# Designing a minibinder for a Methanosphaera chorismate mutase domain

A phenylalanine sits on a loop of the target, beside helices rich in charged side chains. The target is a chorismate mutase domain-containing protein from Methanosphaera, possibly just one domain of it.

Target sequence: MDEKEAEILLEKSRNKIDEIDDNILRLIMERTSLSKDIIASKKALNKKLFDPTREKAIREKILKKLSDTEINKDKVLEIFDLLAQINKEEQKKYL

Starting binder, 94 residues: SSMLSKFKSPEDAQDFKRAFEVSLRGVFNKEQYAFFMSLVEEAVKENGPNPTEEQAKKMAEKVEKEFLEKFGIKLSIFFEEEDLMKFLAVMANQ

Backbone model:
């Protein structure tokens, strides 16, 4: 691959990543927006903010979906741990 | 009886611990988290491994009381006392 071909491929890849990142951000915001409804439901059901059974189920589902992949599974789990923390922080606002 | 018997396996206990810690980091700032974990460490040190349900309840009540005294926050708004008892039991057997 010559230098010009490499530069074009790199720019094309970066543009694609930018598009993907926009979608990721939108989905994070949509996911976080459910926190208000989730905590309202938990209050009505007399449930606490912490739900370890649900958190375990989410981790198991993610690991199953990644089972046949080469991706760094620990890093993906860390990302979802942070998403869970964002949701807990948002739910805390409505206690 | 032993508080650890409430878990199906050592893996189940570690999964619970991880989920509980993730949730703690979602509701505590750095000072609150550090203080909470220091209370856990003290309780584990005082009571040793394999706490009974009665021991775990006393450990949990002390953690709850001291956290309320320090920060004015009732931990019961975040989780059931039983879940704190489970967490303490797992931490005692690290």
């Amino acid at each position: 691959m010559d230098e010009k071909e490499a530069e074009i491929l790199l720019e094309k890849s970066r543009n694609k990543i930018d598009e993907i990142d926009d979608n990721i951000l939108r989905l994070i915001m949509e996911r976080t927006s459910l926190s208000k409804d989730i905590i309202a439901s938990k209050k009505a059901l007399n449930k606490k903010l912490f739900d370890p059974t649900r958190e375990k189920a989410i981790r198991e589902k993610i690991l199953k979906k990644l089972s046949d992949t080469e991706i760094n599974k620990d890093k993906v789990l860390e990302i979802f741990d942070l998403l869970a923390q964002i949701n807990k922080e948002e739910q805390k606002k409505y206690l | 009886s032993s508080m650890l018997s409430k878990f199906k396996s050592p893996e189940d206990a570690q999964d619970f611990k991880r989920a509980f810690e993730v949730s703690l980091r979602g509701v505590f700032n750095k000072e609150q988290y550090a203080f909470f974990m220091s209370l856990v460490e003290e309780a584990v040190k005082e009571n040793g491994p394999n706490p009974t349900e009665e021991q775990a309840k006393k450990m949990a009540e002390k953690v709850e009381k001291e956290f309320l005294e320090k920060f004015g926050i009732k931990l019961s708004i975040f989780f059931e006392e039983e879940d704190l008892m489970k967490f303490l039991a797992v931490m005692a057997n690290q």

Nothing here comes from experiment: all structures and binding effects are computational predictions.

That phenylalanine is target F50, and the binder's first helix and a later loop both meet it. Each mutant carries one swap in the binder and is compared with the baseline, the best design so far.

## The first helix and the binder loop

Is G26R a favourable change for binding the target?

Prediction: No, it is highly unfavourable. Binder G26, in the first helix, makes a backbone-to-backbone hydrogen bond with target E89. With arginine there, the binder cannot be placed reliably. Such a close approach probably leaves no room for a long side chain.

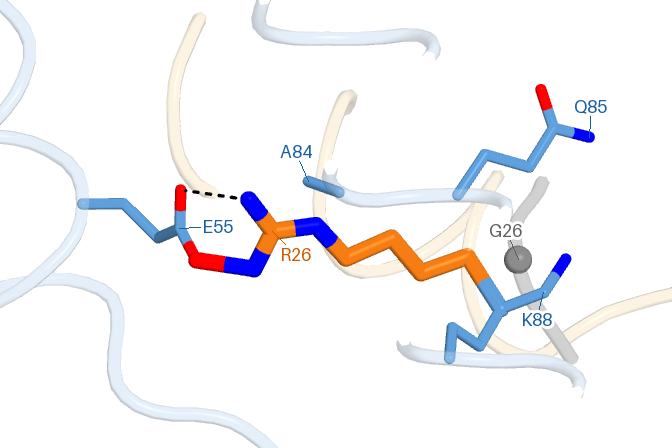
G26R near target E55, A84, Q85 and K88, with the old side chain gray, the new one orange and target residues blue. Dashes in these pictures mark polar contacts in a single prediction; only those that persist from model to model count as bonds in the text.

If we introduce E80W, does binding go down?

Prediction: No, it goes up. In the binder loop, E80 rests against target K48, whereas tryptophan reaches both K48 and N46. Its broad ring plausibly covers more of the target loop, including the lysine's hydrocarbon stem. E80W joins the baseline.

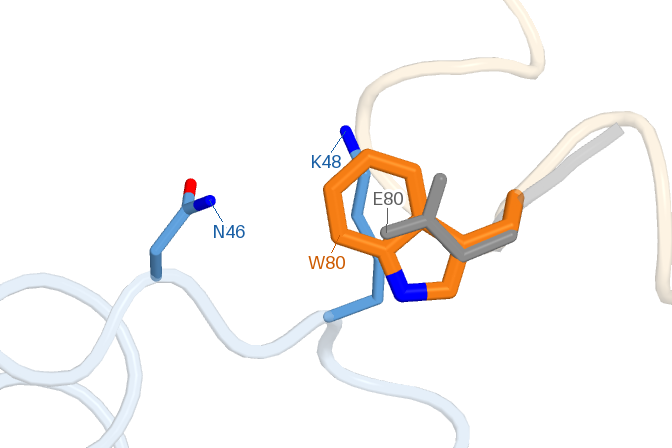
E80W beside target N46 and K48.

Where does the E21L mutant stand relative to the baseline?

Prediction: Ahead. Neither residue at this first-helix position keeps a steady hold on the target, so direct contact does not explain the gain. Elsewhere, binder F16 now meets target F50 and binder V22 meets target A84, while some contacts disappear, including the hydrogen bond from binder G26. E21L is carried forward with E80W.

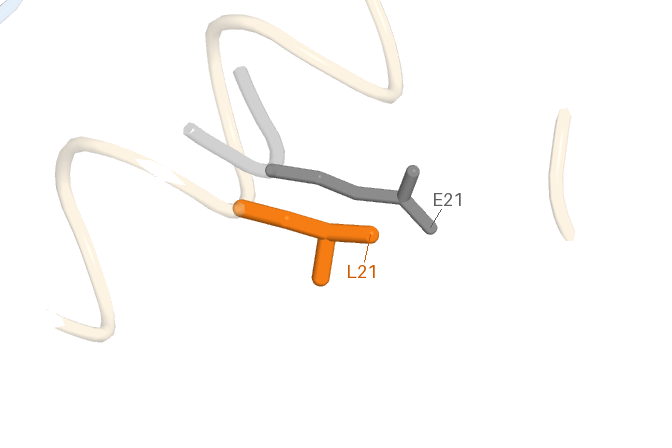
E21L, with no target residue near enough to draw.

Does F78Q favour binding?

Prediction: No, it is strongly unfavourable. Binder F78 pairs its loop backbone with that of target L49 and F50, and lays its ring against target K92 and L95. The glutamine mutant has no dependable bound arrangement, suggesting that a polar amide cannot replace this nonpolar packing.

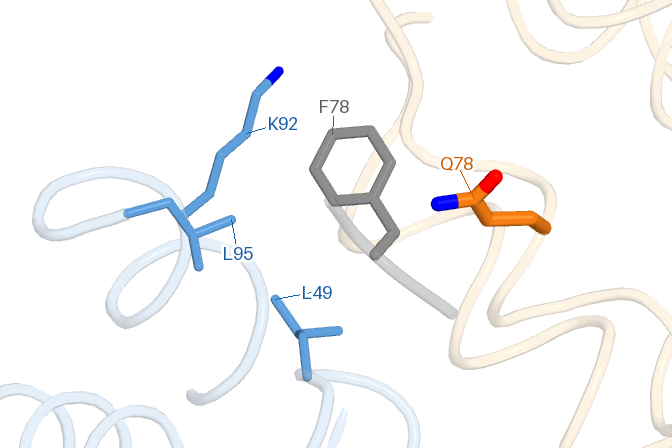
F78Q laid onto the earlier design's pose, near target L49, K92 and L95.

Does binding fall with G26H?

Prediction: Yes, it drops steeply. In this baseline, binder G26 only grazes target Q85, K88 and E89. Histidine, like arginine, leaves the binder's placement uncertain. The hydrogen bond is already absent from the baseline, so crowding is the likelier cause.

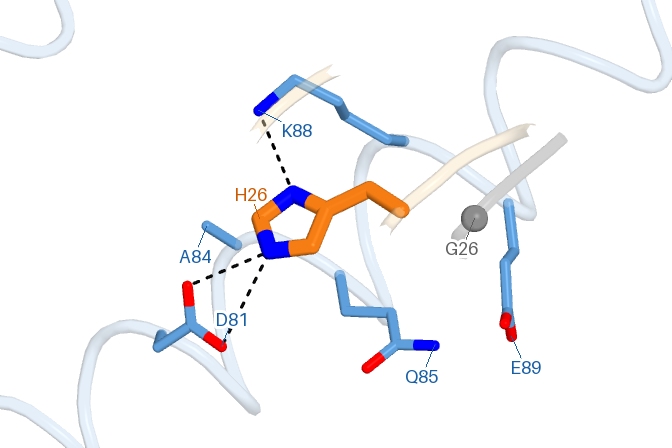
G26H among target D81, A84, Q85, K88 and E89.

## The second helix

How does the Q32S mutant compare with the baseline?

Prediction: About level. Binder Q32 brushes target K92, and the shorter serine makes no lasting contact. That light touch apparently contributes little, and the baseline keeps glutamine.

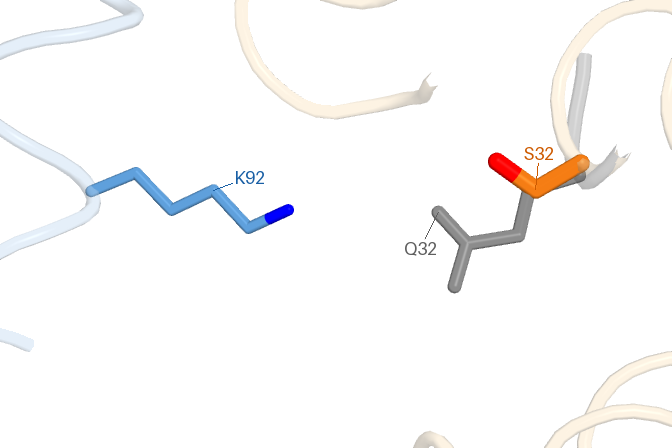
Q32S beside target K92.

## Along the target's loop and helices

Is F78W a favourable swap?

Prediction: No, it is very unfavourable. Tryptophan in the binder loop keeps the backbone hydrogen bond to target F50 and leans on that residue. However, it loses phenylalanine's bond to target L49 and its packing against K92 and L95. The larger ring seems to fit poorly, despite being aromatic.

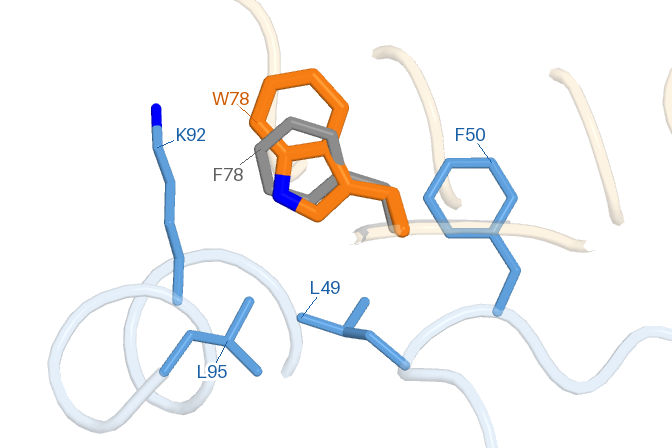
F78W with target L49, F50, K92 and L95.

If we make V22L, does binding weaken?

Prediction: Yes, sharply. From the first helix, binder V22 nestles against target D81, A84 and Q85, while leucine retains only D81. The longer side chain may keep the two helices from sitting closely together.

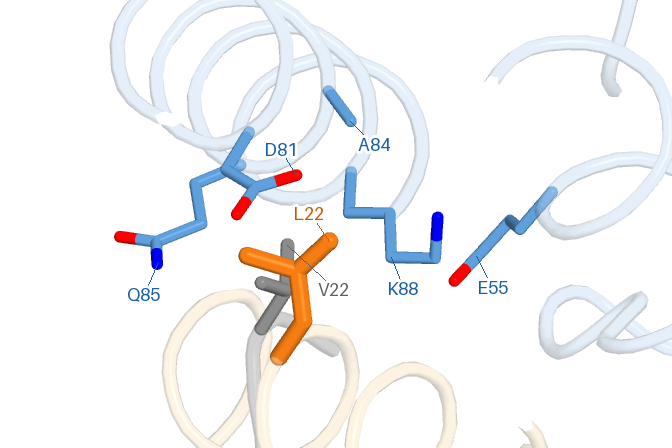
V22L facing target E55, D81, A84, Q85 and K88.

Where does R25K place the design?

Prediction: Behind the baseline. Both side chains reach from the first helix to lie against target Q85, although contacts shift elsewhere and binder D15 loses its salt bridge to target R59. Charge is conserved, so arginine's length or flat guanidinium group may matter.

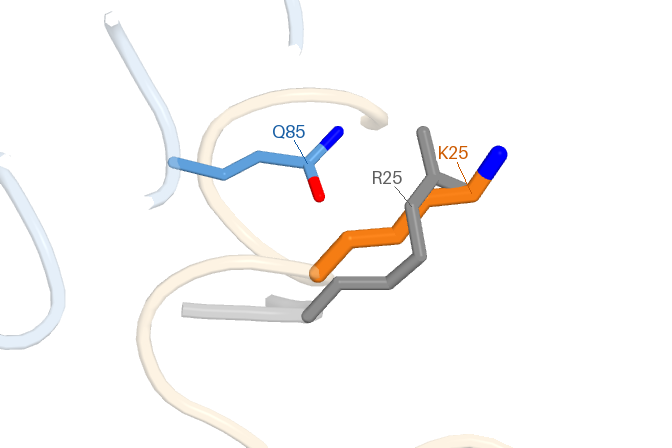
R25K beside target Q85.

Would R18Y be favourable for binding?

Prediction: No, it is unfavourable. Binder R18, in the first helix, lies against target R59 despite their like charges. Tyrosine keeps that packing and adds a hydrogen bond to target D81, but the binder loses its salt bridge to target R59 and some packing against A84 and K92. Those losses may outweigh the local gain.

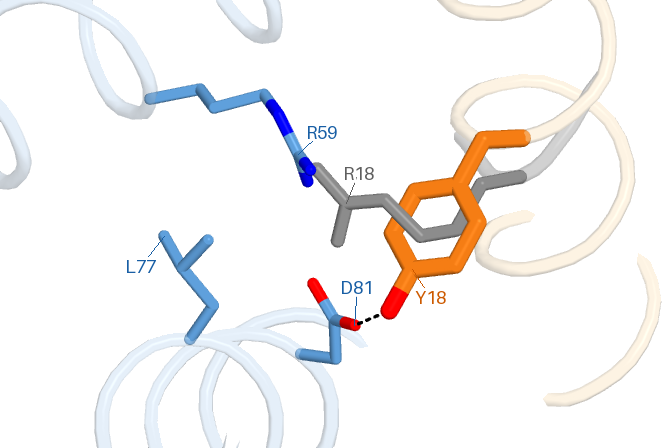
R18Y near target R59, L77 and D81.

Does binding go down with F79Y?

Prediction: Yes, it drops. Either ring in this binder loop position touches target F50, so the direct contact offers no explanation. The added hydroxyl may be awkward to bury, and several first-helix contacts also shift.

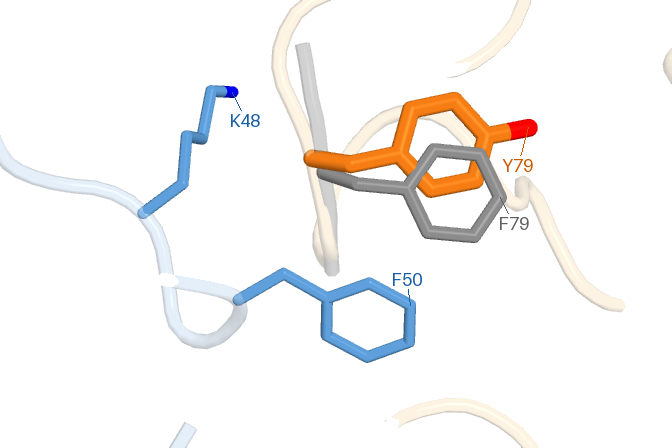
F79Y beside target K48 and F50.

Where does the F78V mutant stand?

Prediction: Behind the baseline. Valine preserves the binder loop's backbone hydrogen bonds to target L49 and F50 but no longer reaches K92 and L95. Together with the glutamine and tryptophan mutants, this suggests that the position needs both nonpolar character and a particular size.

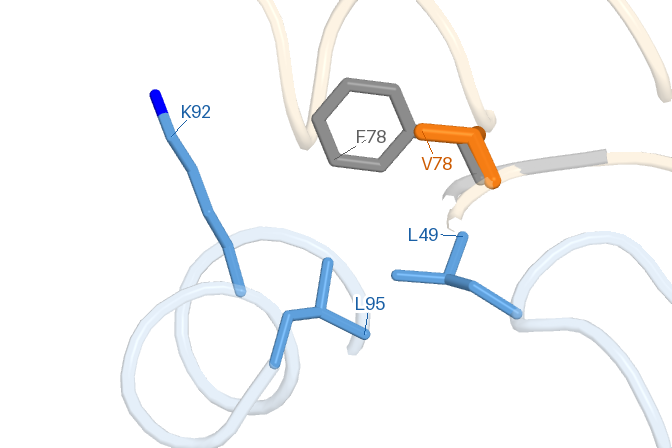
F78V near target L49, K92 and L95.

Is V27G favourable for binding?

Prediction: No, it is highly unfavourable. Binder V27, in the first helix, sits against target L49 and K92, and its backbone hydrogen-bonds to K92. Glycine keeps only the bond. The missing nonpolar contact is a likely cause, and glycine may also loosen the helix.

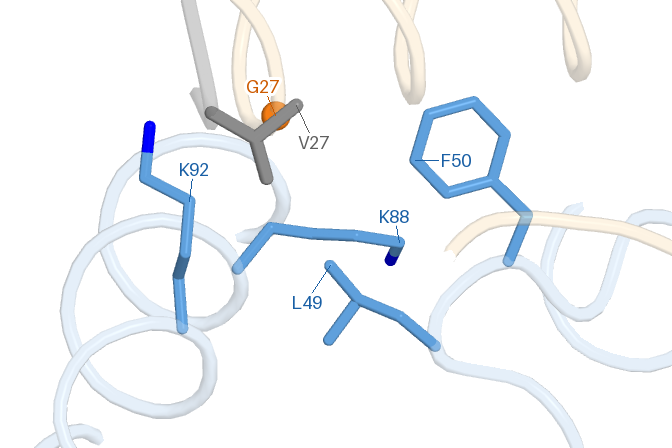
V27G among target L49, F50, K88 and K92.

## The surface around target R59

If we introduce D15W, does binding decrease?

Prediction: No, it increases. Binder D15, in the first helix, forms a salt bridge with target R59. Tryptophan instead lies against target R59 and L77, and binder D12 takes over the salt bridge. The like-charge encounter between binder R18 and target R59 also disappears. The design thus appears to gain packing without sacrificing charge pairing. D15W joins E21L and E80W in the baseline.

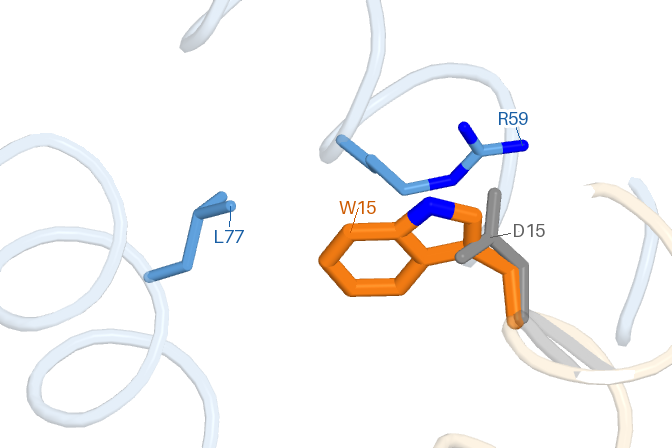
D15W beside target R59 and L77.

## Around target F50 and K88

How does the F20R mutant stand against this baseline?

Prediction: Far behind. Binder F20, in the first helix, touches target F50. Arginine does too, and adds a salt bridge to target E55, but binder F16 and A19 lose their hold on F50 as other contacts form. A charge probably suits this nonpolar cluster poorly, even when it finds a partner.

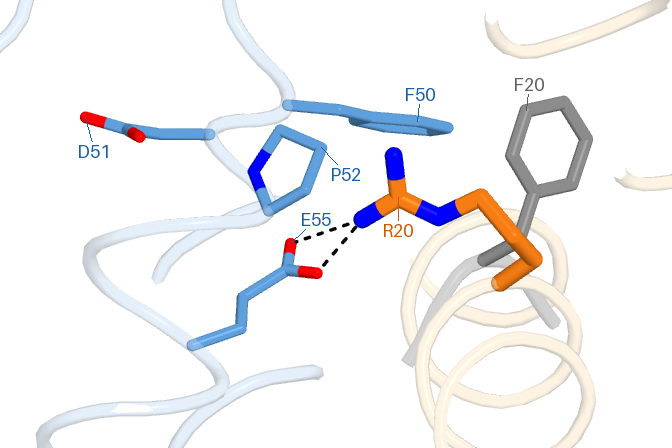
F20R near target F50, D51, P52 and E55.

Is G26S a favourable change?

Prediction: No, it is strongly unfavourable. Binder G26 skims target Q85, K88, E89 and K92. Serine presses against target K88, while neighbouring binder R25 loses its packing with target Q85. Even a small side chain seems too much here.

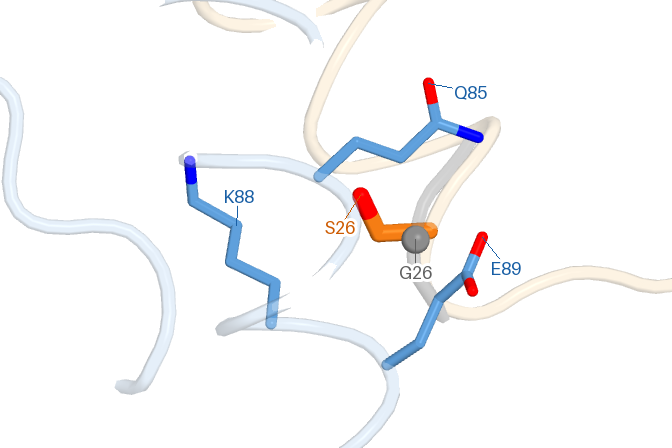
G26S facing target Q85, K88 and E89.

Does D83L lower binding?

Prediction: Yes, by a large margin. Binder D83, in the fourth helix, touches target F50, and leucine reaches P52 as well. Meanwhile, binder D12 loses its salt bridge to target R59, and binder V27 and W80 lose packing against target K92 and N46, respectively. The added contact may come at the cost of the wider fit.

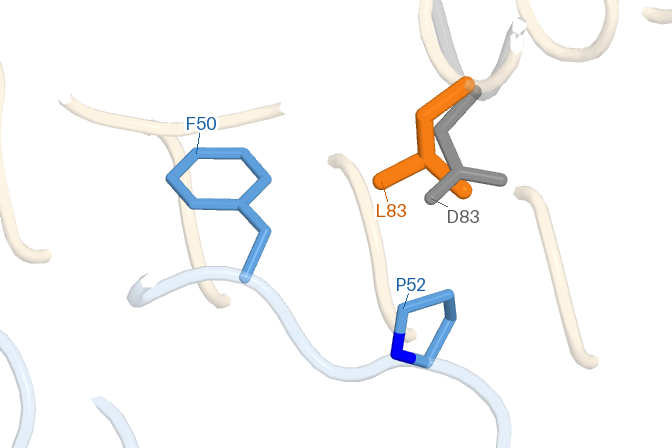
D83L beside target F50 and P52.

## The whole interface

The best design combines D15W, E21L and E80W. It is predicted to bind far better than the start, with a confidently modelled interface.

Final sequence: SSMLSKFKSPEDAQWFKRAFLVSLRGVFNKEQYAFFMSLVEEAVKENGPNPTEEQAKKMAEKVEKEFLEKFGIKLSIFFWEEDLMKFLAVMANQ

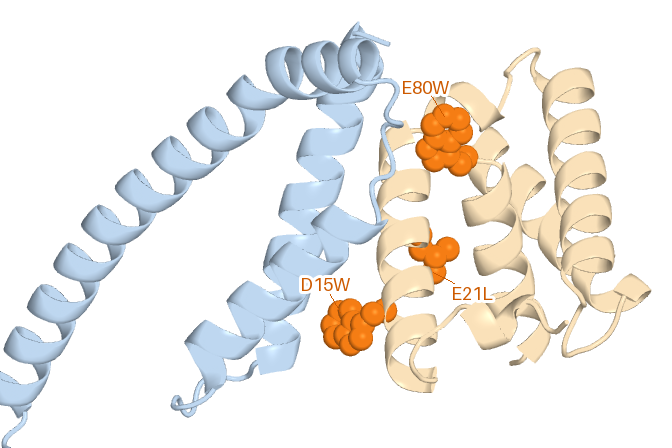
The final complex, with the target pale blue, the binder pale orange and the side chains of D15W, E21L and E80W as orange spheres.

## What this target wants from a binder

The predictions favour a largely nonpolar cradle for target F50, including binder F16, A19, F20 and F79. In the binder loop, they favour phenylalanine at 78, which combines backbone pairing with reach to target L95, and tryptophan at 80 against target N46 and K48.

Along the binder's first helix, they favour tryptophan at 15, compact valines at 22 and 27, and glycine at 26. Leucine is preferred at 21, apparently for indirect reasons. Polar contacts complete the modelled interface: binder D12 pairs with target K56 and R59, binder R18 with target D74 and D81, and binder R25 with target Q85.

The predictions argue against adding a side chain at binder position 26, resizing 22, 27 or 78, or making 20 or 79 more polar. They also favour keeping binder R18, R25 and D83, where a conservative swap or an extra local contact comes with losses elsewhere in the interface.